# Side-chain substitutions in a minibinder against an exo-alpha-sialidase

The target was an exo-alpha-sialidase from Methylophilaceae, or possibly one domain of it.

Target sequence: MLLAAIPAHAQDCPAALRAEARDASGVVYQFWPVRLANEVQDLVMASPAAPDQIRRVTYGGSREAGCHFQALAMAHGGDWGWHLAWSSARGVFYARMDGAAWVSSPPKRFSRNSAKQIEFSLDGPLQLRWQEEGAAETRSVSSEDEGRNWSEPLALPGN

The site combined strand residues, including Y94, R96, D98, V103, S104 and K108, with loop residues such as R56, Y59, W80, A101, S105, P106 and R148. The binder, 78 residues long, faced it mainly with helices 3 and 4.

Starting binder sequence: SSRREEILKKASPEDREIALALFKVLDELIAESDIPEPVQEKGEKVIDKWLDEGVDLEDIDEIADMYKELILDMVEAQ

Structure prediction before any mutation:
């Protein structure tokens, strides 16, 4: 019998640096940083209910010490898969995870500045909102086609 | 393969250059490693998908590196 284990959370990242969302059946999926066998720190997603179905999201992380990610967000995209977003020192990024093929899209960059908060909203058109380091304002982009195309970023009054 | 032909037929000039670069990565991996035929097929589907999602040619070196790692992950999952 082959047992798969979910990769351990990267030890040099805060344990709270983790996003989760539920699929249509209520199954929980999580999105978090790991150190891979070649010591690269990258993001993965999986469900605790199916630990043998781990999917790598990013493919270009660094071997340097420390946590390379500041914020993560995740949302279910319906039958096609998942919306994923993250912040690193290189900026704010978004990718789609295809739920059938379990392959992430190339990331789209929405900012070259890191963000301390990122979240999705599905309460209308899909929105990604984030607050950049040192900024008072929240920025937002929206998509009417499930994350394939996005509006220009808008500054929202955060307070 | 017929998928490569379909990809190239519909590609813009920029997408054609991106596709050829990624096909080269896949072919180099096939030459260096025993890439199972199902992984080769999935690798071509990933190229088709990524062109549909959009790739800038100026990012090709980073995208090619990402593609290589993705294929190797698929091999390990076999």
């Amino acid at each position: 019998m082959l047992l798969a284990a979910i990769p351990a959370h990267a030890q040099d990242c805060p344990a709270a640096l983790r996003a989760e969302a539920r699929d249509a059946s209520g199954v929980v999926y999580q999105f978090w940083p790991v150190r891979l066998a070649n010591e690269v720190q990258d993001l993965v997603m999986a469900s605790p209910a199916a630990p043998d179905q781990i999917r790598r999201v990013t493919y270009g992380g660094s071997r340097e010490a420390g946590c390379h990610f500041q914020a993560l967000a995740m949302a279910h995209g319906g039958d096609w898969g998942w919306h994923l977003a993250w912040s690193s020192a290189r900026g704010v990024f978004y990718a789609r995870m295809d739920g059938a093929a379990w392959v992430s899209s190339p990331p789209k960059r929405f900012s070259r500045n890191s963000a301390k908060q990122i979240e999705f909203s599905l309460d209308g058109p899909l929105q990604l909102r984030w607050q950049e380091e040192g900024a008072a304002e929240t920025r937002s982009v929206s998509s009417e086609d499930e994350g394939r195309n996005w509006s220009e970023p808008l500054a929202l009054p955060g307070n | 393969s017929s998928r490569r032909e379909e990809i190239l037929k519909k590609a813009s000039p920029e997408d054609r250059e991106i596709a050829l670069a990624l096909f080269k990565v896949l072919d180099e991996l096939i030459a260096e490693s025993d890439i199972p035929e199902p992984v080769q097929e999935k690798g071509e589907k990933v190229i088709d998908k990524w062109l549909d999602e959009g790739v800038d040619l100026e990012d090709i070196d980073e995208i090619a590196d990402m593609y290589k790692e993705l294929i190797l992950d698929m091999v390990e999952a076999q």

Every substitution was made in the binder and compared with the best design so far. All structures and outcomes here came from prediction rather than measurement, and real binding may differ.

## Step 1: K49A

K49A scored below the starting design. On binder helix 3, K49 had rested against target D98 and formed a salt bridge with it. With alanine, the binder could not be placed reliably, suggesting that a methyl group was too little to support this part of the interface.

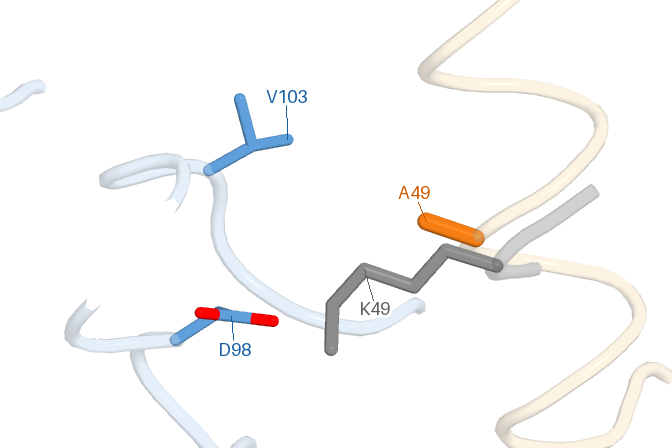
K49A near target D98 and V103, with the old side chain in gray, the new one in orange and target residues in blue. The close-ups each come from a single predicted structure, whose polar contacts are dashed; some don't hold up in repeat predictions, and the text doesn't count them.

## Step 2: E69Q

E69Q was expected to hurt. Binder E69, on helix 4, had paired with target R56 and leaned on Y59. Glutamine kept the shape without the charge, and the binder's position became uncertain. The starting design may have depended on that salt bridge.

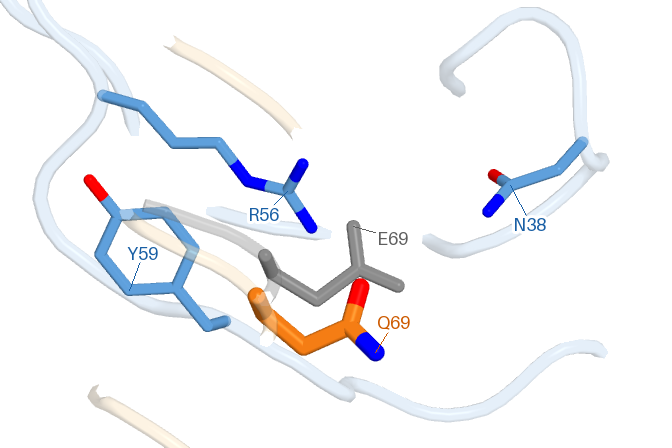
E69Q beside target N38, R56 and Y59.

## Step 3: K49F

With K49F, the modelled interface improved greatly. The phenylalanine gave up the salt bridge but stayed against target D98 and also reached V103 and S105. Given the alanine result, covering this surface probably mattered more than pairing charges. Elsewhere, binder D52 lost its salt bridge to target R148, and binder M66 lost contact with target Y59 and P106. K49F was carried forward.

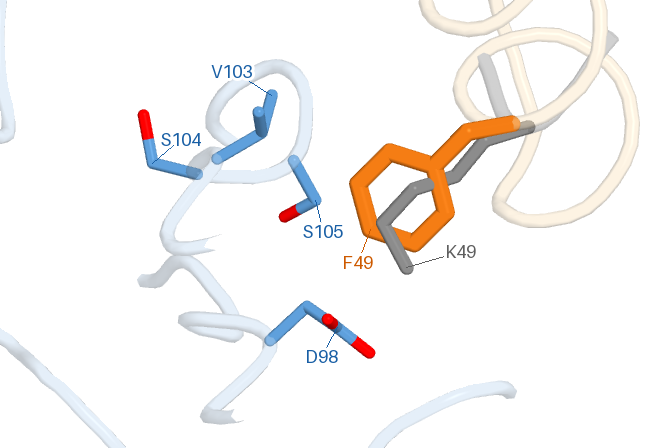
K49F with target D98, V103, S104 and S105.

## Step 4: D73R

D73R scored far below the best design so far. Binder D73, on helix 4, had formed a salt bridge with target R56 and touched Y59. Arginine brought a long, positive side chain toward another arginine, a likely source of repulsion, and no dependable binding arrangement emerged.

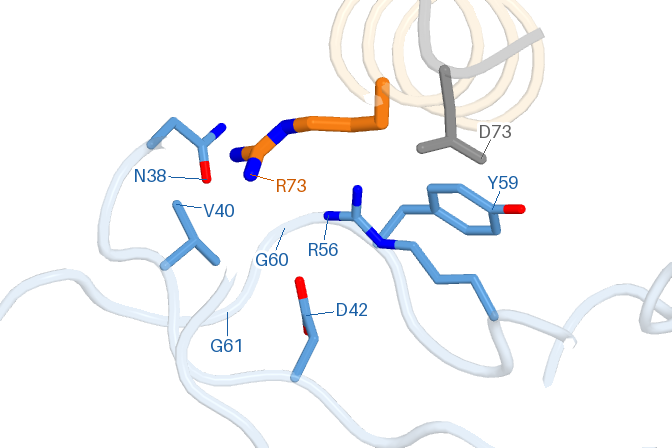
D73R among target residues including R56, Y59 and G60.

## Step 5: E53F

The modelled interface improved with E53F. On binder helix 3, E53 had touched target S105 and formed a salt bridge with R96. Phenylalanine stayed against both, extended to target Y94 and K108, and made a backbone hydrogen bond to K108. The flat ring probably suited the aromatic and long aliphatic groups there. The binder's D52 and M66 contacts lost in step 3 also returned. E53F was kept alongside K49F.

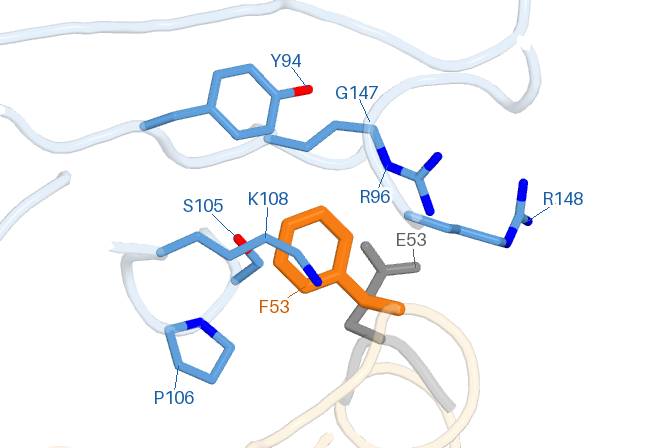
E53F with target residues including Y94, R96, S105 and K108.

## Step 6: E69F

E69F left the score essentially unchanged and was not adopted. Binder F69 kept the contact with target Y59 but lost the glutamate's salt bridge to R56 and its hydrogen bond to the G60 backbone. Contact between the aromatic rings may have offset those losses.

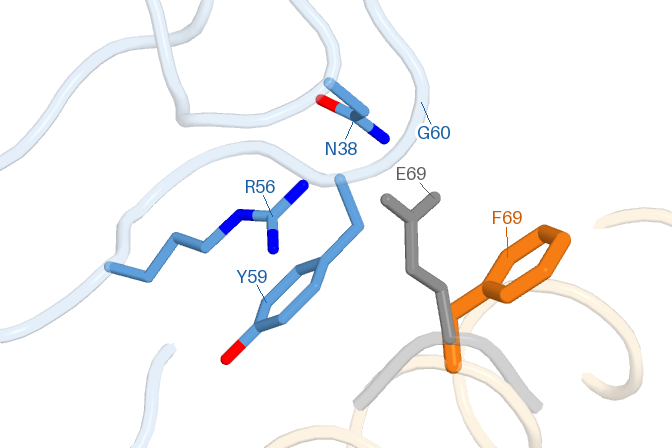
E69F near target N38, R56, Y59 and G60.

## Step 7: D73T

D73T was expected to make little difference. Binder T73 hydrogen-bonded to target R56 in place of the salt bridge and no longer touched Y59. A small polar partner for the arginine appeared sufficient, even without charge. D73 was retained.

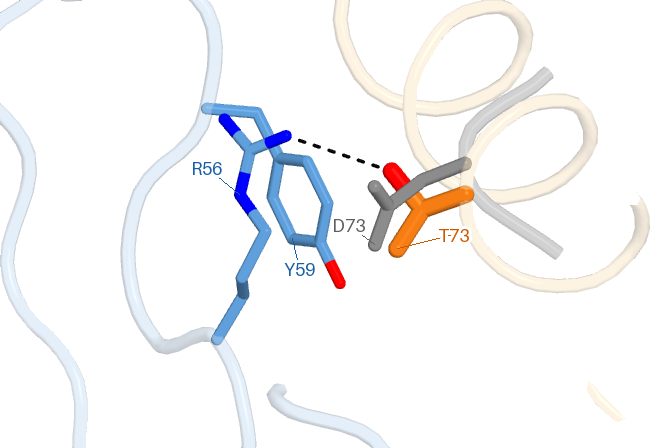
D73T beside target R56 and Y59.

## Step 8: I63L

I63L scored about level with the best design so far. At this position on binder helix 4, both isoleucine and leucine rested on target P106. The proline seemed to accept either hydrophobic shape, and I63 stayed.

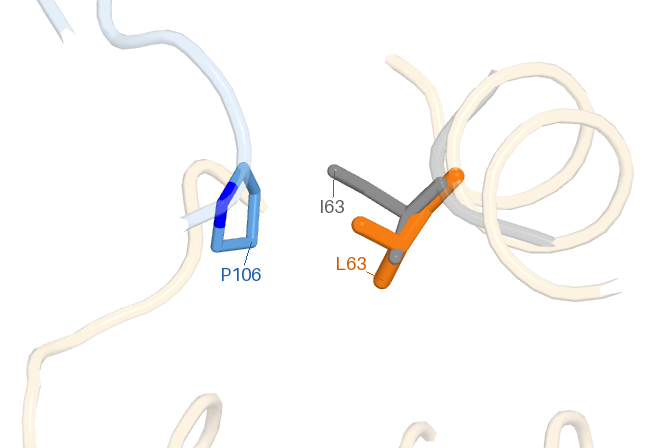
I63L next to target P106.

## Step 9: F53L

The modelled interface deteriorated sharply with F53L. Binder L53 touched target R96 and R148, but lost Y94, S105 and K108, including the backbone hydrogen bond. Binder F49 also left target S105, and binder E69 lost its salt bridge to target R56. Hydrophobicity alone was apparently not enough without the ring's reach and shape.

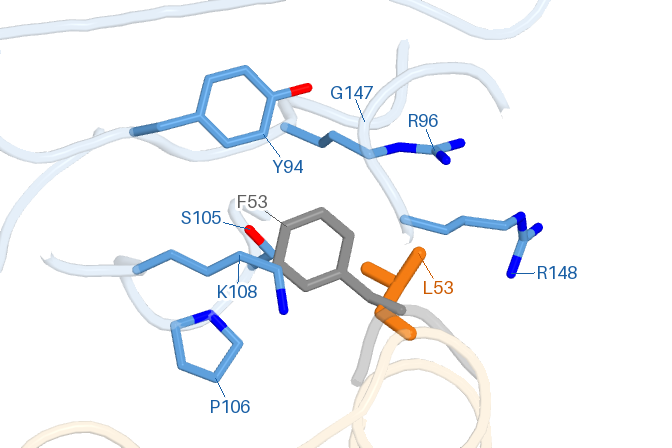
F53L with target residues including Y94, R96, K108 and R148.

## Step 10: K42R

K42R had no clear effect on the score, so K42 remained. On binder helix 3, arginine made the same hydrogen bond to the target A101 backbone as lysine had. Both are long, flexible donors suited to reaching a backbone carbonyl.

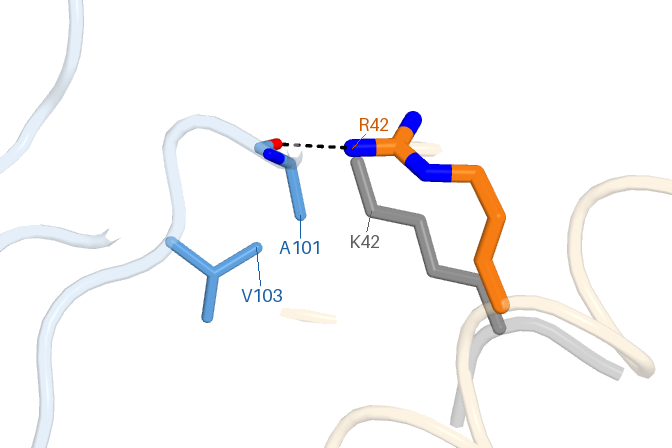
K42R near target A101 and V103.

## Step 11: K42I

K42I scored below the best design so far. Isoleucine is shorter than lysine and has no side-chain donor. The hydrogen bond to target A101 disappeared and binder I42 found no lasting contact, which probably explained the drop.

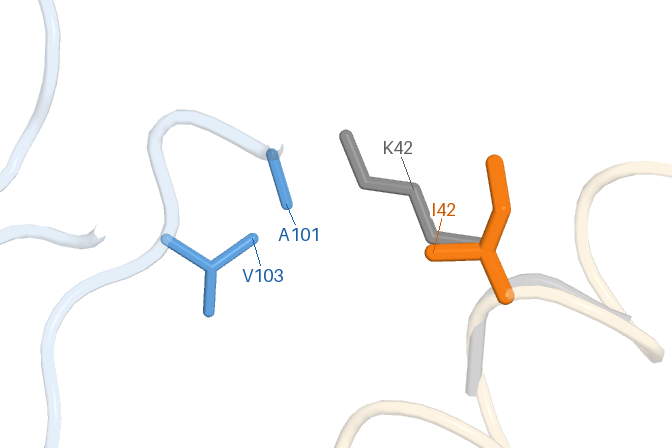
K42I with target A101 and V103.

## Step 12: L70Y

L70Y was expected to hurt. Binder L70, on helix 4, had lain against target Y59, and tyrosine kept that contact while adding V103. The contacts did not explain the decline, although a larger, more polar side chain may have fitted less well.

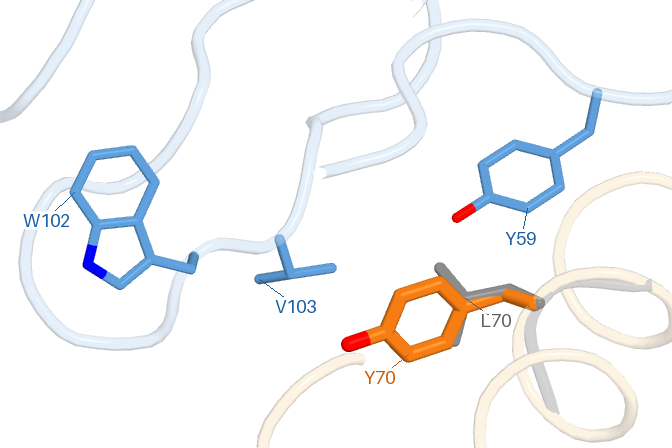
L70Y beside target Y59, W102 and V103.

## Step 13: D73L

D73L caused a large deterioration in the modelled interface. Binder L73 touched target R56 and Y59 but could form neither a salt bridge nor a hydrogen bond. Together with the threonine and arginine results, this suggested that R56 needed an oxygen acceptor here.

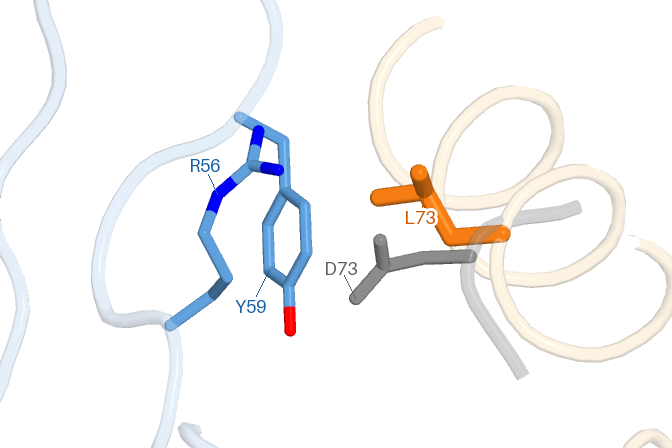
D73L next to target R56 and Y59.

## Step 14: W50L

W50L fell far below the best design so far. On binder helix 3, W50 had hydrogen-bonded to the target S104 backbone and rested on P106. Leucine lacks both the indole NH and the broad ring, and the prediction no longer settled on a reliable complex. This substitution could not separate the two roles.

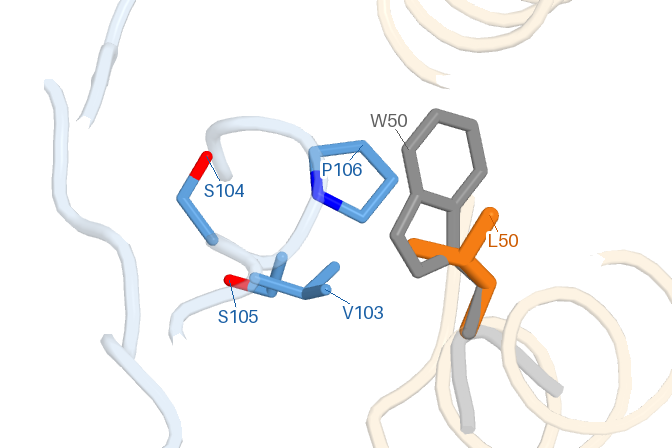
W50L with target V103, S104, S105 and P106.

## Step 15: L70R

With L70R, the modelled interface deteriorated. Binder R70 kept target Y59, reached V103 and hydrogen-bonded to S104, including its backbone. Binder K42 gained contact with target A101, and binder D73 a hydrogen bond to Y59. However, binder M66 left Y59, and binder E69 lost its salt bridge to target R56. As with tyrosine, a larger polar residue may have fitted poorly despite its added contacts.

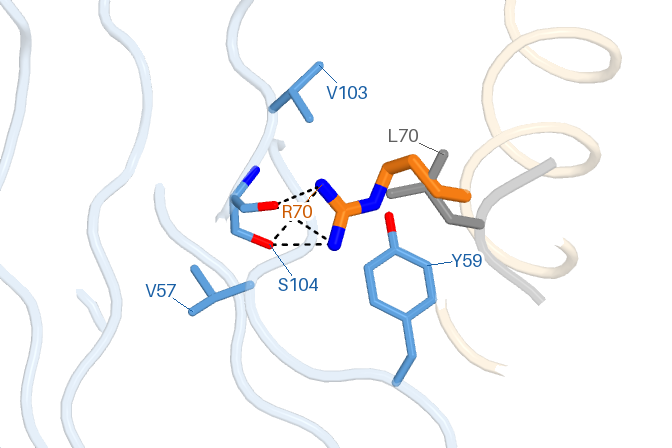
L70R among target V57, Y59, V103 and S104.

## Step 16: K45R

K45R scored above the best design so far and was carried forward. Neither lysine nor arginine at this position on binder helix 3 made a persistent target contact. Elsewhere, binder K42 settled against target A101, and binder F49 and D52 both reached target W80. The benefit was presumably indirect, and the contacts did not show how it arose.

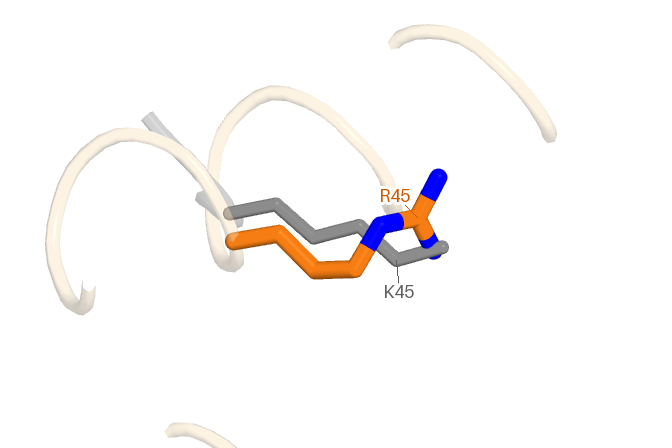
K45R, with no target residue close enough to be drawn.

## Step 17: F53Y

F53Y was expected to hurt considerably. Binder Y53 kept target R96, S105 and the backbone hydrogen bond to K108. It lost the close fit against W80, Y94, P106 and K108, instead touching G147 and R148 and hydrogen-bonding to the E146 backbone. The hydroxyl may have drawn the ring out of place.

Binder K42, F49 and W50 also lost their close fit with target A101, W80 and S105, respectively. Binder E69 gained a hydrogen bond to the target G60 backbone but approached the like-charged target D42.

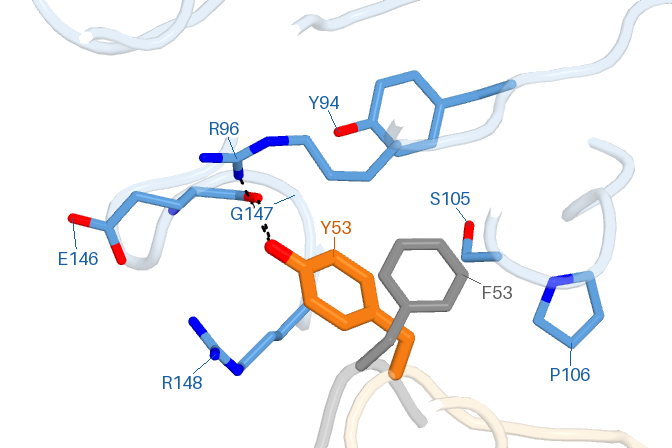
F53Y with target residues including Y94, R96, E146 and R148.

## Step 18: E69M

E69M scored below the best design so far. Binder M69 touched target Y59 and G60 but gave up the salt bridge to R56. Binder D73 gained contact with Y59, while binder F49 lost target W80 and V103, and binder D52 lost W80. Like glutamine, methionine may have offered too little in exchange for the charge, whereas phenylalanine had broken even on an earlier design.

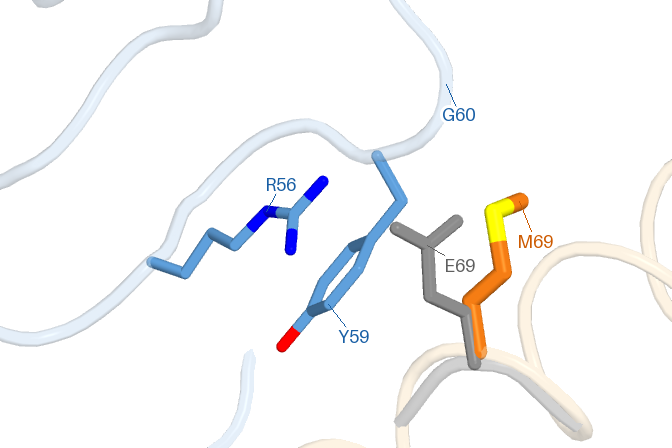
E69M beside target R56, Y59 and G60.

## Step 19: K42I

On the design now carrying R45, K42I was again expected to hurt. Isoleucine lost both the hydrogen bond and the close contact with target A101, and binder F49, D52 and F53 all lost target W80. This supported the inference that a long donor at binder position 42 helped seat helix 3.

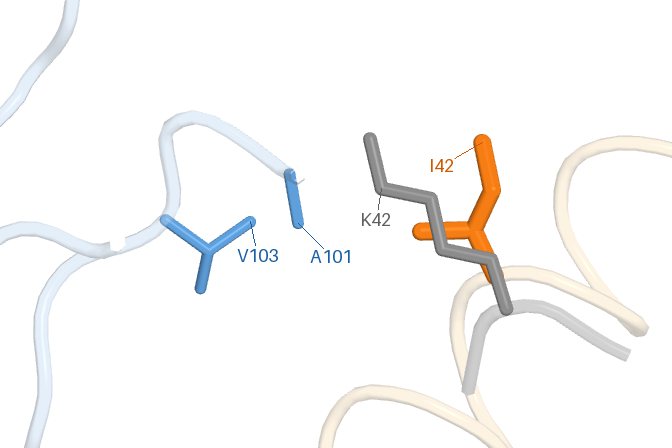
K42I in the R45-containing design, near target A101 and V103.

## What the predictions favored

The best design overall was K45R+K49F+E53F, which scored far above the start and had a confidently modelled interface.

Final binder sequence: SSRREEILKKASPEDREIALALFKVLDELIAESDIPEPVQEKGERVIDFWLDFGVDLEDIDEIADMYKELILDMVEAQ

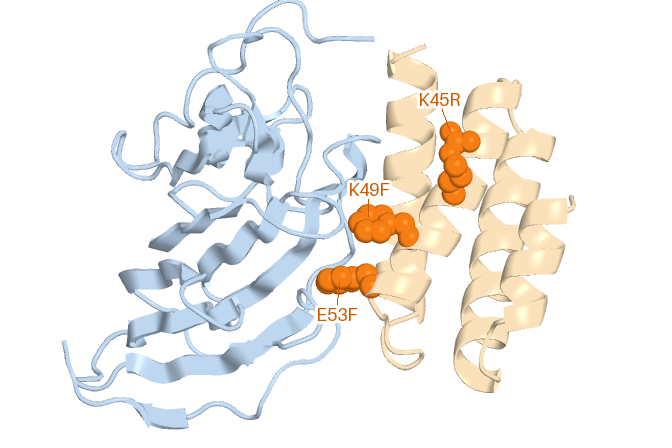
The final complex, with the target in pale blue, the binder in pale orange and side chains that differ from the start as orange spheres.

The predictions favored an aromatic core on binder helix 3. F49 covered target W80, D98, V103 and S105, W50 joined the S104 backbone and rested on P106, and F53 spanned Y94, R96 and K108. Both phenylalanines outscored the salt bridges they replaced. At the edge, binder position 42 needed a long donor, lysine or arginine, for the target A101 backbone, and R45 appeared to help indirectly.

On binder helix 4, isoleucine or leucine at 63 suited target P106, and leucine at 70 suited Y59 and V103. Glutamate at 69 paired with target R56, though phenylalanine was tolerated, while position 73 favored a small oxygen acceptor, aspartate or threonine. Binder V46, D52, V55 and M66 also made contacts but were never varied.

The binder choices that the predictions disfavored were isoleucine at 42, alanine at 49, leucine at 50, leucine or tyrosine at 53, glutamine or methionine at 69, tyrosine or arginine at 70, and leucine or arginine at 73.